Variants of an antibody Fv against the BEN domain of vaccinia virus OPG067

The starting design is an antibody Fv modelled against a largely helical surface of the BEN domain of vaccinia virus protein OPG067.

Target: EEDTLFIKQMVEQCVTSQELVEKVLKILFRDLFKSGEYKAYRYDDDVENGFIGLDTLKLNIVHDIVEPCMPVRRPVAKILCKEMVNKYFENPLHII

Starting design: VH: QITLKESGPTLVKPTQTLTLTCTFSGFSSLDLFSLSSWIRQPPGKALEWLASISWIDKKDYNPSLKSRLTVTKDTSKNQVVLTMTNMDPVDTATYYCARREYGAFGYWGQGTLVTVSS VL: DIQMTQSPSSLSTSVGDRVTITCRASQDIYKELAWYQQKPGKAPKLLIYDASKRQSGVASRFSGSGSGTDFTFTISSLQPEDVATYFCQQGDDRQYTFGQGTKLEIK

The two are predicted to dock like this:
């Protein structure tokens, strides 16, 4: 509930979809980032490279939050969002 | 556990404006980000999407009906409202509200039959 | 505007039979395709989203496949309670379009 209000305020302040995705990820997966466990996670399961897939419910929420802010068709928005998620989990620059 | 309920008139005269309200309850705070939509179904015919409204108030309308449709929401009352002008007997249909979750309409109201007749 | 062509329009078959229904999109919609079940007097019920993902609580006999323009919905072994009309729906361009439906009956 507090997260919902914070997300609404961030949308008003964000200038890019990448910025919005990153901020939403920090909120929804904050425990993974605080513990350092994020390093073992990616969007999809990847047994070959040893990655655990992120929580599908939370990922769906990320998509629902970000999609209306993106000026592209839904399948393109989904691909871009997935790429942004993996980019951030691979190298999170501003873990707070 | 979200539930949706359509309310409004069941009989409307030709040329009148229809106003329908969808009230939703039983949702978590994160369900507020779902897309709310209006979809109708004439008796014995296919479903026809009418309008959608997102959590950032982005509105999308069926292009063939856009001049007649307005969708709004009142977050404090958990309501989404559809207005459709200049009703005609061909608009007789069951009107549903639905909420989209990740690309599909997972939650539907029971629908309300609106008859347009003199 | 993306058009959905669904076939067959009606189907009558026996309990235990495999049921196949198809939808064709007028343009490439990737996997932005859902399948719904609707019984008389009731709202549609979502069965399949993203072409092949089963909604929570949906029986495993229901499945979907396809991508691009051609999509298939399957009931592996028809049960009496599956008598309904089935619809596909595209969501690619945020102007959702439904197929005309397939009425499924038991002989």
């Amino acid at each position: 509930e507090e997260d919902t209000l914070f997300i609404k305020q961030m949308v008003e302040q964000c200038v890019t979809s990448q910025e919005l995705v990153e901020k939403v990820l920090k909120i929804l997966f904050r425990d993974l980032f605080k513990s350092g466990e994020y390093k073992a996670y990616r969007y999809d399961d990847d047994v070959e490279n040893g990655f655990i897939g992120l929580d599908t419910l939370k990922l769906n929420i990320v998509h629902d939050i970000v999609e209306p802010c993106m000026p592209v068709r839904r399948p393109v928005a989904k691909i871009l969002c997935k790429e942004m998620v993996n980019k951030y989990f691979e190298n999170p620059l501003h873990i707070i | 556990q979200i539930t949706l309920k359509e309310s409004g008139p069941t009989l409307v005269k030709p040329t009148q404006t229809l106003t329908l309200t969808c009230t939703f309850s039983g949702f978590s705070s994160l369900d507020l980000f779902s897309l709310s939509s209006w979809i109708r179904q004439p008796p014995g015919k296919a479903l026809e999407w009418l309008a959608s409204i997102s959590w950032i108030d982005k509105k999308d309308y069926n292009p063939s009906l856009k001049s007649r449709l307005t969708v709004t929401k009142d977050t404090s009352k958990n309501q989404v409202v559809l207005t459709m002008t200049n009703m005609d007997p061909v608009d007789t249909a069951t009107y549903y509200c639905a909420r989209r979750e990740y690309g599909a309409f997972g939650y539907w109201g029971q629908g309300t039959l609106v008859t347009v007749s003199s | 505007d993306i058009q959905m062509t669904q076939s067959p329009s009606s189907l009558s078959t026996s309990v235990g039979d495999r049921v196949t229904i198809t939808c064709r999109a007028s343009q490439d919609i990737y996997k932005e395709l859902a399948w719904y079940q609707q019984k008389p007097g009731k709202a549609p019920k979502l069965l399949i989203y993203d072409a092949s993902k089963r909604q929570s609580g949906v029986a495993s006999r229901f499945s979907g496949s396809g991508s691009g323009t051609d999509f298939t919905f399957t009931i592996s072994s028809l049960q009496p309670e599956d008598v309904a009309t089935y619809f596909c729906q595209q969501g690619d361009d945020r102007q959702y379009t439904f197929g005309q439906g397939t009425k499924l009956e038991i002989k």

Binder residues are labelled HC (heavy chain) or LC (light chain), and unlabelled residues belong to the target. Numbering is sequential along each chain. All structures and binding effects are computed rather than measured.

HC Phe33 and HC Trp55 cover a mostly nonpolar patch around Ile7, Val11 and Ile65. HC Arg100 pairs with Glu67, and HC Tyr102 lies beside Asn60. The light chain faces a basic stretch containing Arg73, Arg74 and Lys78. Each mutant is made from and compared with the template, the best design so far.

Mutant 1. HC S54D + LC D92A replaces a serine resting on Pro68 and an aspartate that forms a salt bridge with Arg73, shares a backbone hydrogen bond with Arg74 and touches Pro75. This sequence is predicted to bind about as tightly as the template, which stays. HC Asp54 still meets Pro68, while LC Ala92 only grazes its neighbours. The Arg73 bridge may be dispensable.

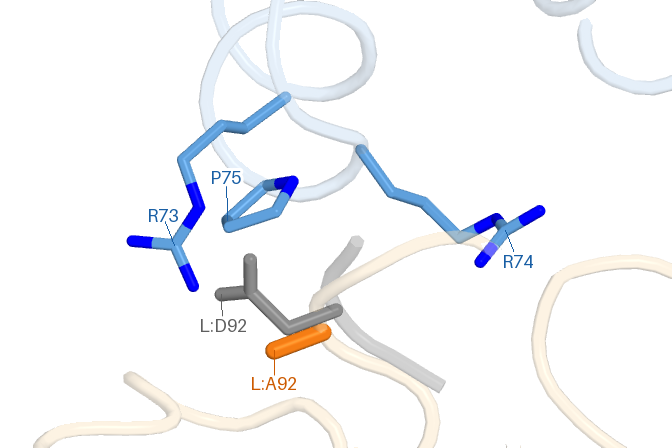
LC D92A is shown with the old side chain gray, the new one orange and target Arg73, Arg74 and Pro75 blue. Throughout, dashed lines are the polar contacts of just the one model drawn; some don't hold up in repeat predictions, and the text doesn't count them.

Mutant 2. HC W55N removes an indole that contacts Lys8, Val11 and Ile65 and hydrogen-bonds to the Ile65 backbone. The predicted change in binding is a large decrease. The complex cannot be modelled reliably, probably because a small amide cannot cover this nonpolar surface.

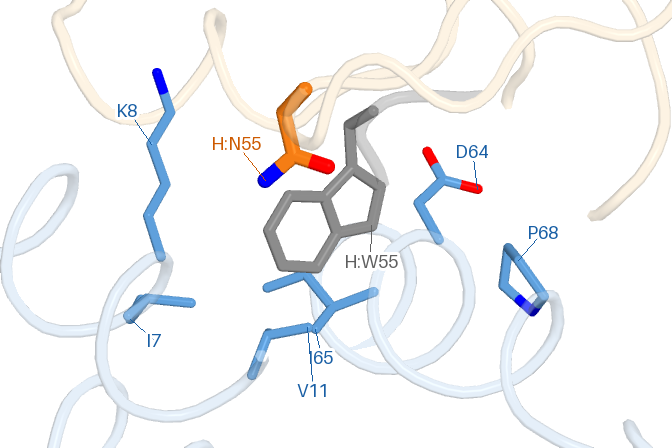
HC W55N is shown with target Lys8, Val11, Ile65 and their neighbours.

Mutant 3. HC R100E + HC Y102Q replaces the arginine paired with Glu67 beside Arg74, and the tyrosine touching Asn60, His63 and Lys78, whose backbone bonds to Asp64. With these edits, binding is expected to weaken. HC Glu100 pairs with Arg74, but HC Gln102 keeps only His63. Relieving the like-charge contact apparently does not repay the combined losses.

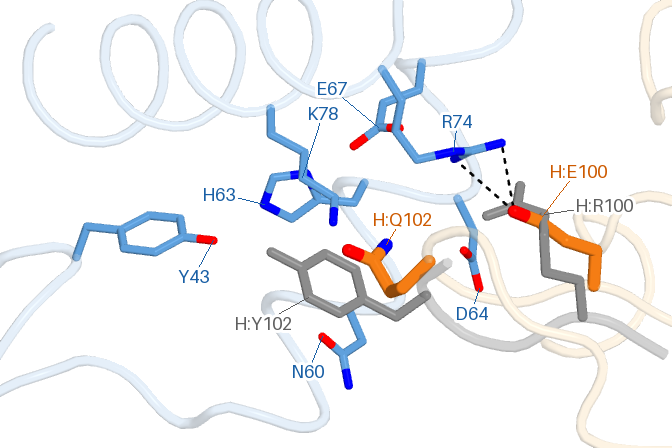
HC R100E + HC Y102Q is shown with target residues including Asn60, His63, Glu67 and Arg74.

Mutant 4. HC F33W enlarges the ring lying against Thr4, Ile7 and Ile65. The mutant is predicted to bind more loosely. The binder shifts, and HC Trp33 meets Ile27, Leu28 and Ile61 instead, suggesting that an indole does not fit the original site.

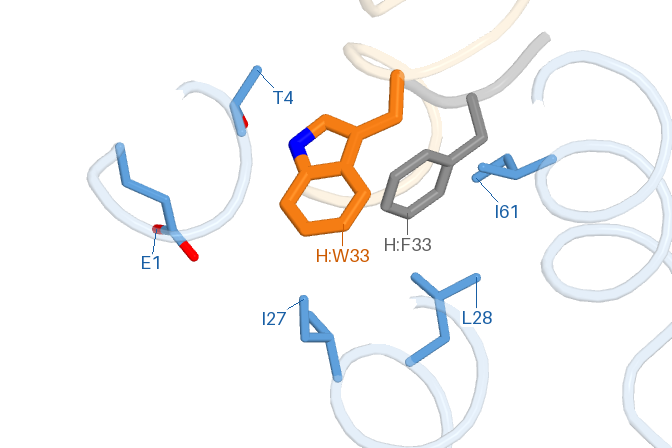
HC F33W is shown near target Thr4, Ile27, Leu28 and Ile61, with the old binder overlaid on the new pose.

Mutant 5. LC G91N + LC D92A alters two residues whose backbones bond to Arg74, the second also contacting Arg73 and Pro75. The computed change in binding is negligible, and the template stays. LC Asn91 only brushes Arg74, while LC Ala92 keeps its backbone bond and Pro75 contact. The Arg73 bridge again appears expendable.

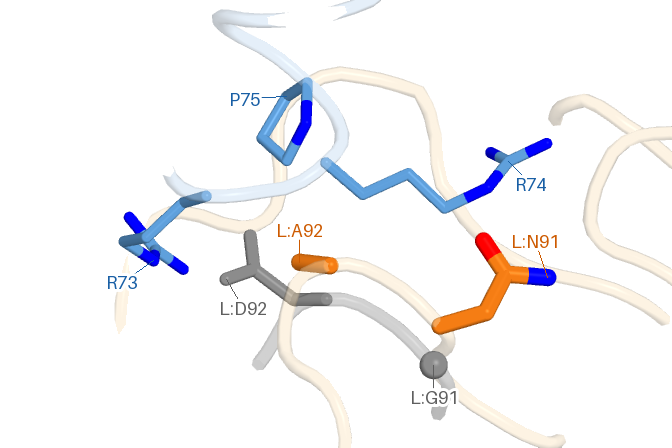
LC G91N + LC D92A is shown with target Arg73, Arg74 and Pro75.

Mutant 6. HC S29T + HC W55Y changes a serine hydrogen-bonded to Glu1 and Thr4, and the tryptophan on Lys8, Val11 and Ile65. With both applied, predicted binding is reduced. HC Thr29 makes little contact. HC Tyr55 keeps Lys8 and Val11 and bonds to Glu12, but leaves Ile65. Losses at either position could be responsible.

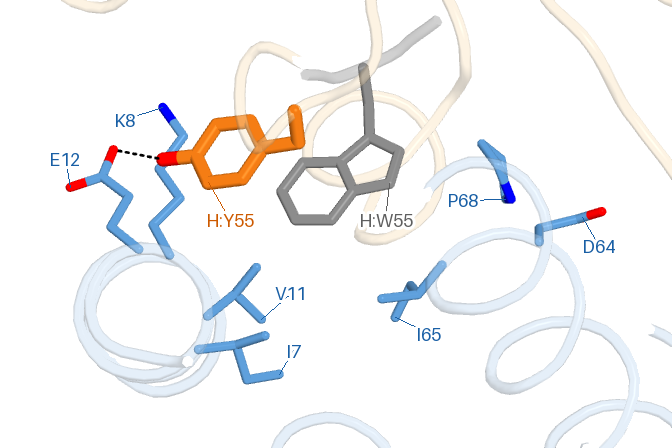
HC W55Y is shown with target residues including Lys8, Val11, Glu12 and Ile65.

Mutant 7. LC Y30D puts an acid in place of a ring touching Arg73 and Pro75. The sequence is predicted to bind with similar tightness and is not carried forward. LC Asp30 keeps Pro75 without pairing with Arg73, so the ring seems to contribute little.

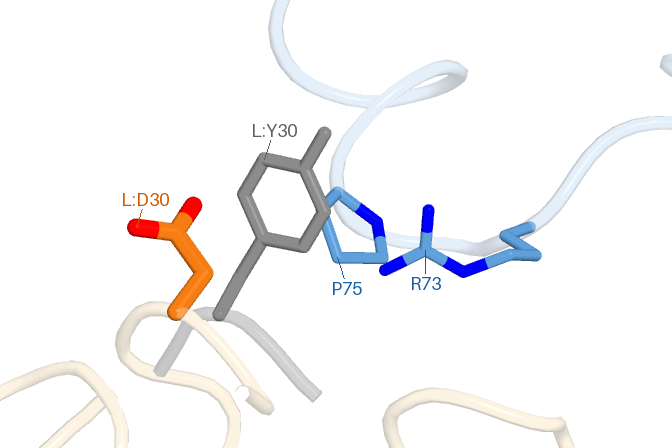
LC Y30D is shown with target Arg73 and Pro75.

Mutant 8. HC W55M substitutes a flexible, nonpolar chain for the indole on Lys8, Val11 and Ile65. The computed effect is a large drop in binding. No dependable pose emerges. Hydrophobicity alone seems insufficient without the indole's broad face and hydrogen-bond donor.

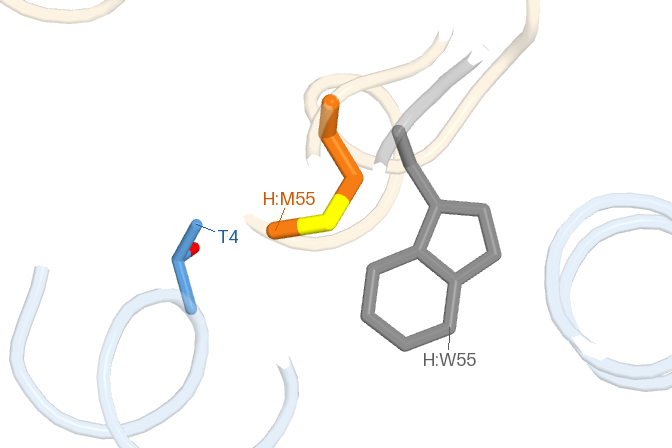
HC W55M is shown near target Thr4, with the old binder overlaid on the new pose.

Mutant 9. LC G91S adds a side chain to a glycine whose backbone bonds to Arg74. With this edit, binding is expected to strengthen, and the mutant becomes the template. LC Ser91 hydrogen-bonds to Arg74, LC Arg94 settles against that residue, and HC Lys58 reaches Pro68. The small hydroxyl may improve the fit around Arg74.

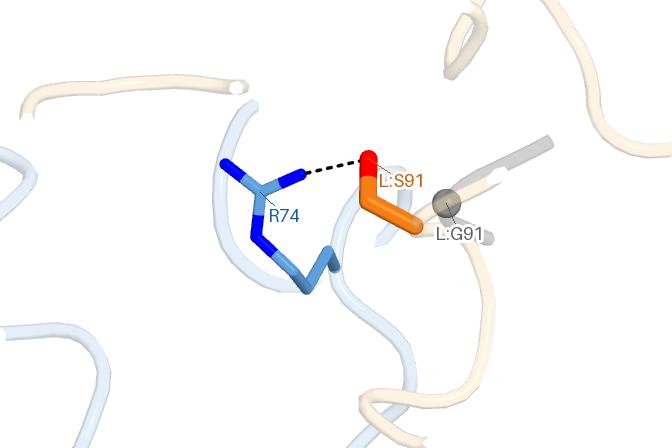
LC G91S is shown with target Arg74.

Mutant 10. LC E32Q neutralizes a glutamate that touches Pro75 and, in this template, forms salt bridges with Arg74 and Lys78. The prediction is that this mutant probably binds more loosely. LC Gln32 hydrogen-bonds to both basic residues, which may not fully replace charge attraction.

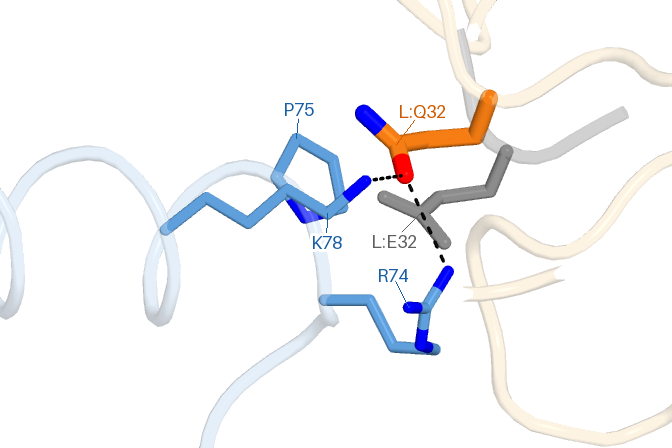
LC E32Q is shown with target Arg74, Pro75 and Lys78.

Mutant 11. LC D50W replaces an aspartate paired with Lys78. The predicted change in binding is a decrease. LC Trp50 lies against Pro75 and Lys78, but the salt bridge is gone, as is that between LC Glu32 and Arg74. This basic patch appears to favor charge over bulk.

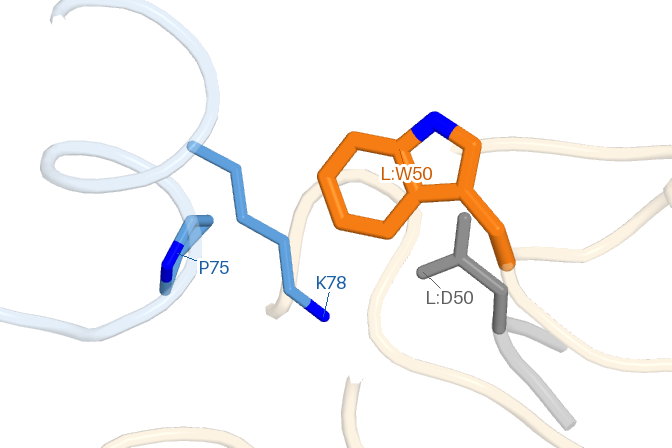
LC D50W is shown with target Pro75 and Lys78.

Mutant 12. HC S54D + HC E101Q + LC S91N changes the serine on Pro68, a glutamate grazing Asp64 and the serine bonded to Arg74. With all three applied, predicted binding is enhanced, giving a new template. HC Asp54 keeps Pro68, and the two amides make only marginal contact. HC Arg100 gains a salt bridge to Asp64, and HC Trp55 a bond to its backbone. Removing an acid near Asp64 may ease repulsion, but no mutant isolates that edit.

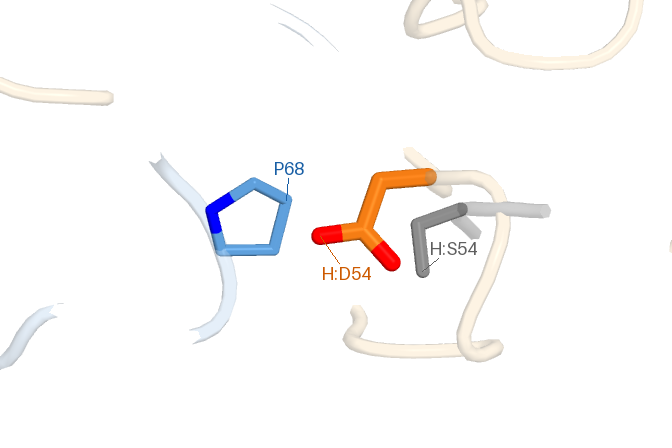
HC S54D is shown with target Pro68.

Mutant 13. LC Y30D now replaces a tyrosine that contacts only Pro75. The sequence is predicted to bind about as tightly, and the template stays. LC Asp30 preserves that contact, again suggesting that the ring is optional.

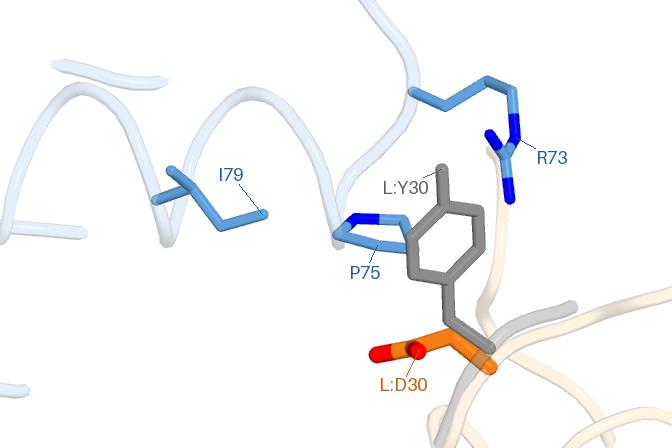
LC Y30D is shown with target Arg73, Pro75 and Ile79.

Mutant 14. HC S34R + HC Q101H changes a serine at the edge of Asp64 and a glutamine skimming Leu57 and Asn60. The computed effect is a loss in binding. HC Arg34 pairs with Asp64, and HC His101 remains peripheral. However, HC Phe33 leaves Thr4 and Ile7, and HC Trp55 leaves Lys8. The new bridge may come at the expense of aromatic packing.

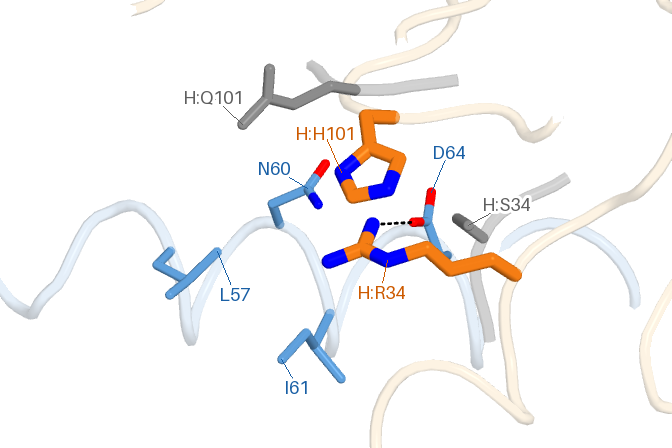
HC S34R + HC Q101H is shown with target Leu57, Asn60, Ile61 and Asp64.

Mutant 15. HC D31Q + LC D92A removes two acids, the first without a lasting target contact and the second engaging Arg73, Arg74 and Pro75. With these edits, binding is expected to improve slightly, and both enter the template. HC Gln31 has no stable partner, and LC Ala92 retains only faint contact. The contacts do not explain the gain.

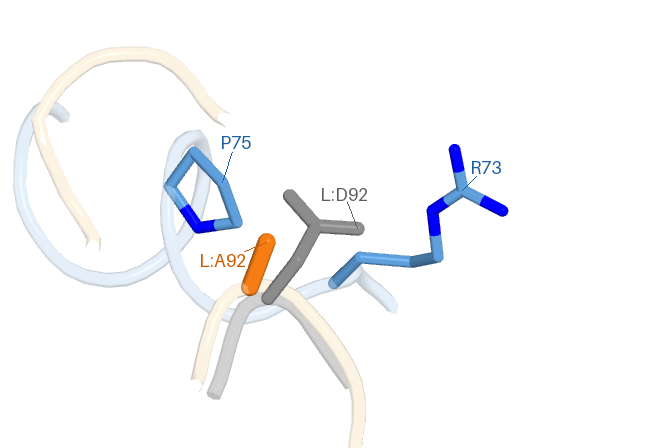
LC D92A is shown with target Arg73 and Pro75.

Mutant 16. HC I56L + HC D60Y + LC Q55L alters an isoleucine on Pro68 and two residues without consistent target contacts. Predicted tightness is about unchanged, and the template stays. HC Leu56 still meets Pro68 and the other two remain unengaged, which likely explains the tolerance.

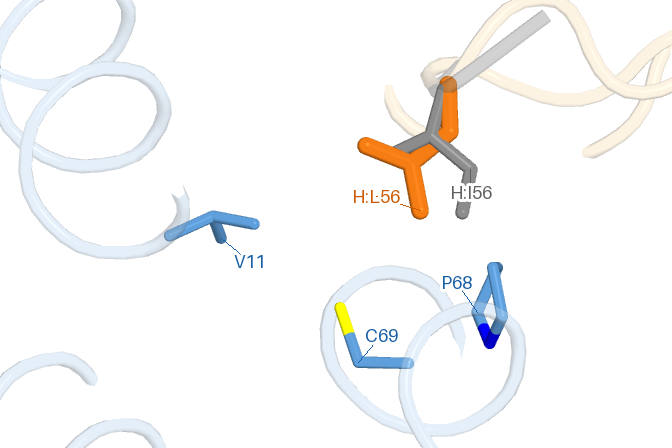
HC I56L is shown with target Val11, Pro68 and Cys69.

Mutant 17. LC D50H + LC N91Q replaces the aspartate paired with Lys78 and lengthens the amide near Arg74. The predicted change in binding is a slight decrease. Both new residues make scant contact, and LC Glu32 loses its bridge to Arg74. Lost charge pairing is a plausible cause, as with LC D50W, although the two edits are not separated.

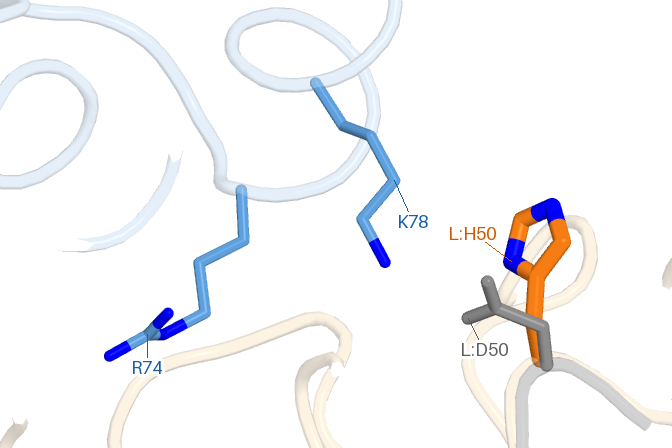
LC D50H is shown with target Arg74 and Lys78.

Mutant 18. HC D54N + HC I56V + LC Y30D changes two residues on Pro68 and the tyrosine on Pro75. With these applied, modelled binding is slightly reduced. HC Asn54 and LC Asp30 keep their contacts, but HC Val56 scarcely reaches Pro68, and HC Arg100 loses Asp64. Either loss could contribute.

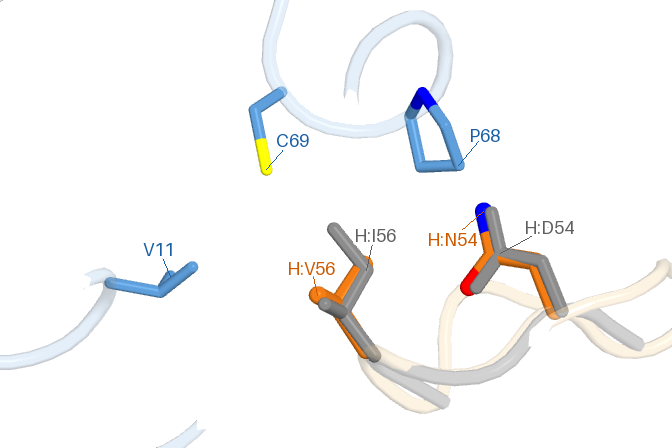
HC D54N + HC I56V is shown with target Val11, Pro68 and Cys69.

The best design overall is mutant 15, which is predicted to bind far better than the starting design. It differs from the start by HC D31Q + HC S54D + HC E101Q + LC G91N + LC D92A.

Final design: VH: QITLKESGPTLVKPTQTLTLTCTFSGFSSLQLFSLSSWIRQPPGKALEWLASIDWIDKKDYNPSLKSRLTVTKDTSKNQVVLTMTNMDPVDTATYYCARRQYGAFGYWGQGTLVTVSS VL: DIQMTQSPSSLSTSVGDRVTITCRASQDIYKELAWYQQKPGKAPKLLIYDASKRQSGVASRFSGSGSGTDFTFTISSLQPEDVATYFCQQNADRQYTFGQGTKLEIK

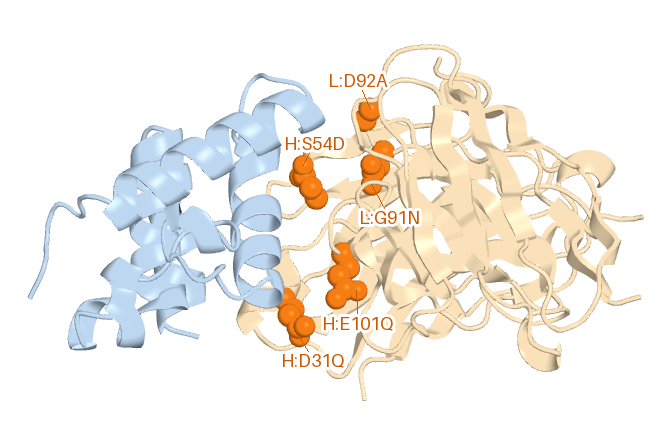
The whole final complex is shown with the target pale blue, the binder pale orange and side chains that differ from the start as orange spheres.

Against this target, the predictions favor well-fitted aromatic residues on the nonpolar patch: tryptophan at HC 55 over Lys8, Val11 and Ile65, and phenylalanine at HC 33. Combined edits give less direct support to isoleucine or leucine at HC 56 against Pro68, arginine at HC 100 for Asp64 and Glu67, and tyrosine at HC 102 beside Asn60. A neutral glutamine at HC 101 may also help.

On the basic stretch, the predictions favor an acid at LC 50, and probably at LC 32, to pair with Lys78 and Arg74. LC 91 accommodates serine or asparagine, LC 30 tolerates aspartate, and LC 92 needs no charge. They disfavor replacing HC Trp55, enlarging HC Phe33, giving up the acids facing Lys78, or adding a salt bridge at the cost of existing aromatic contacts.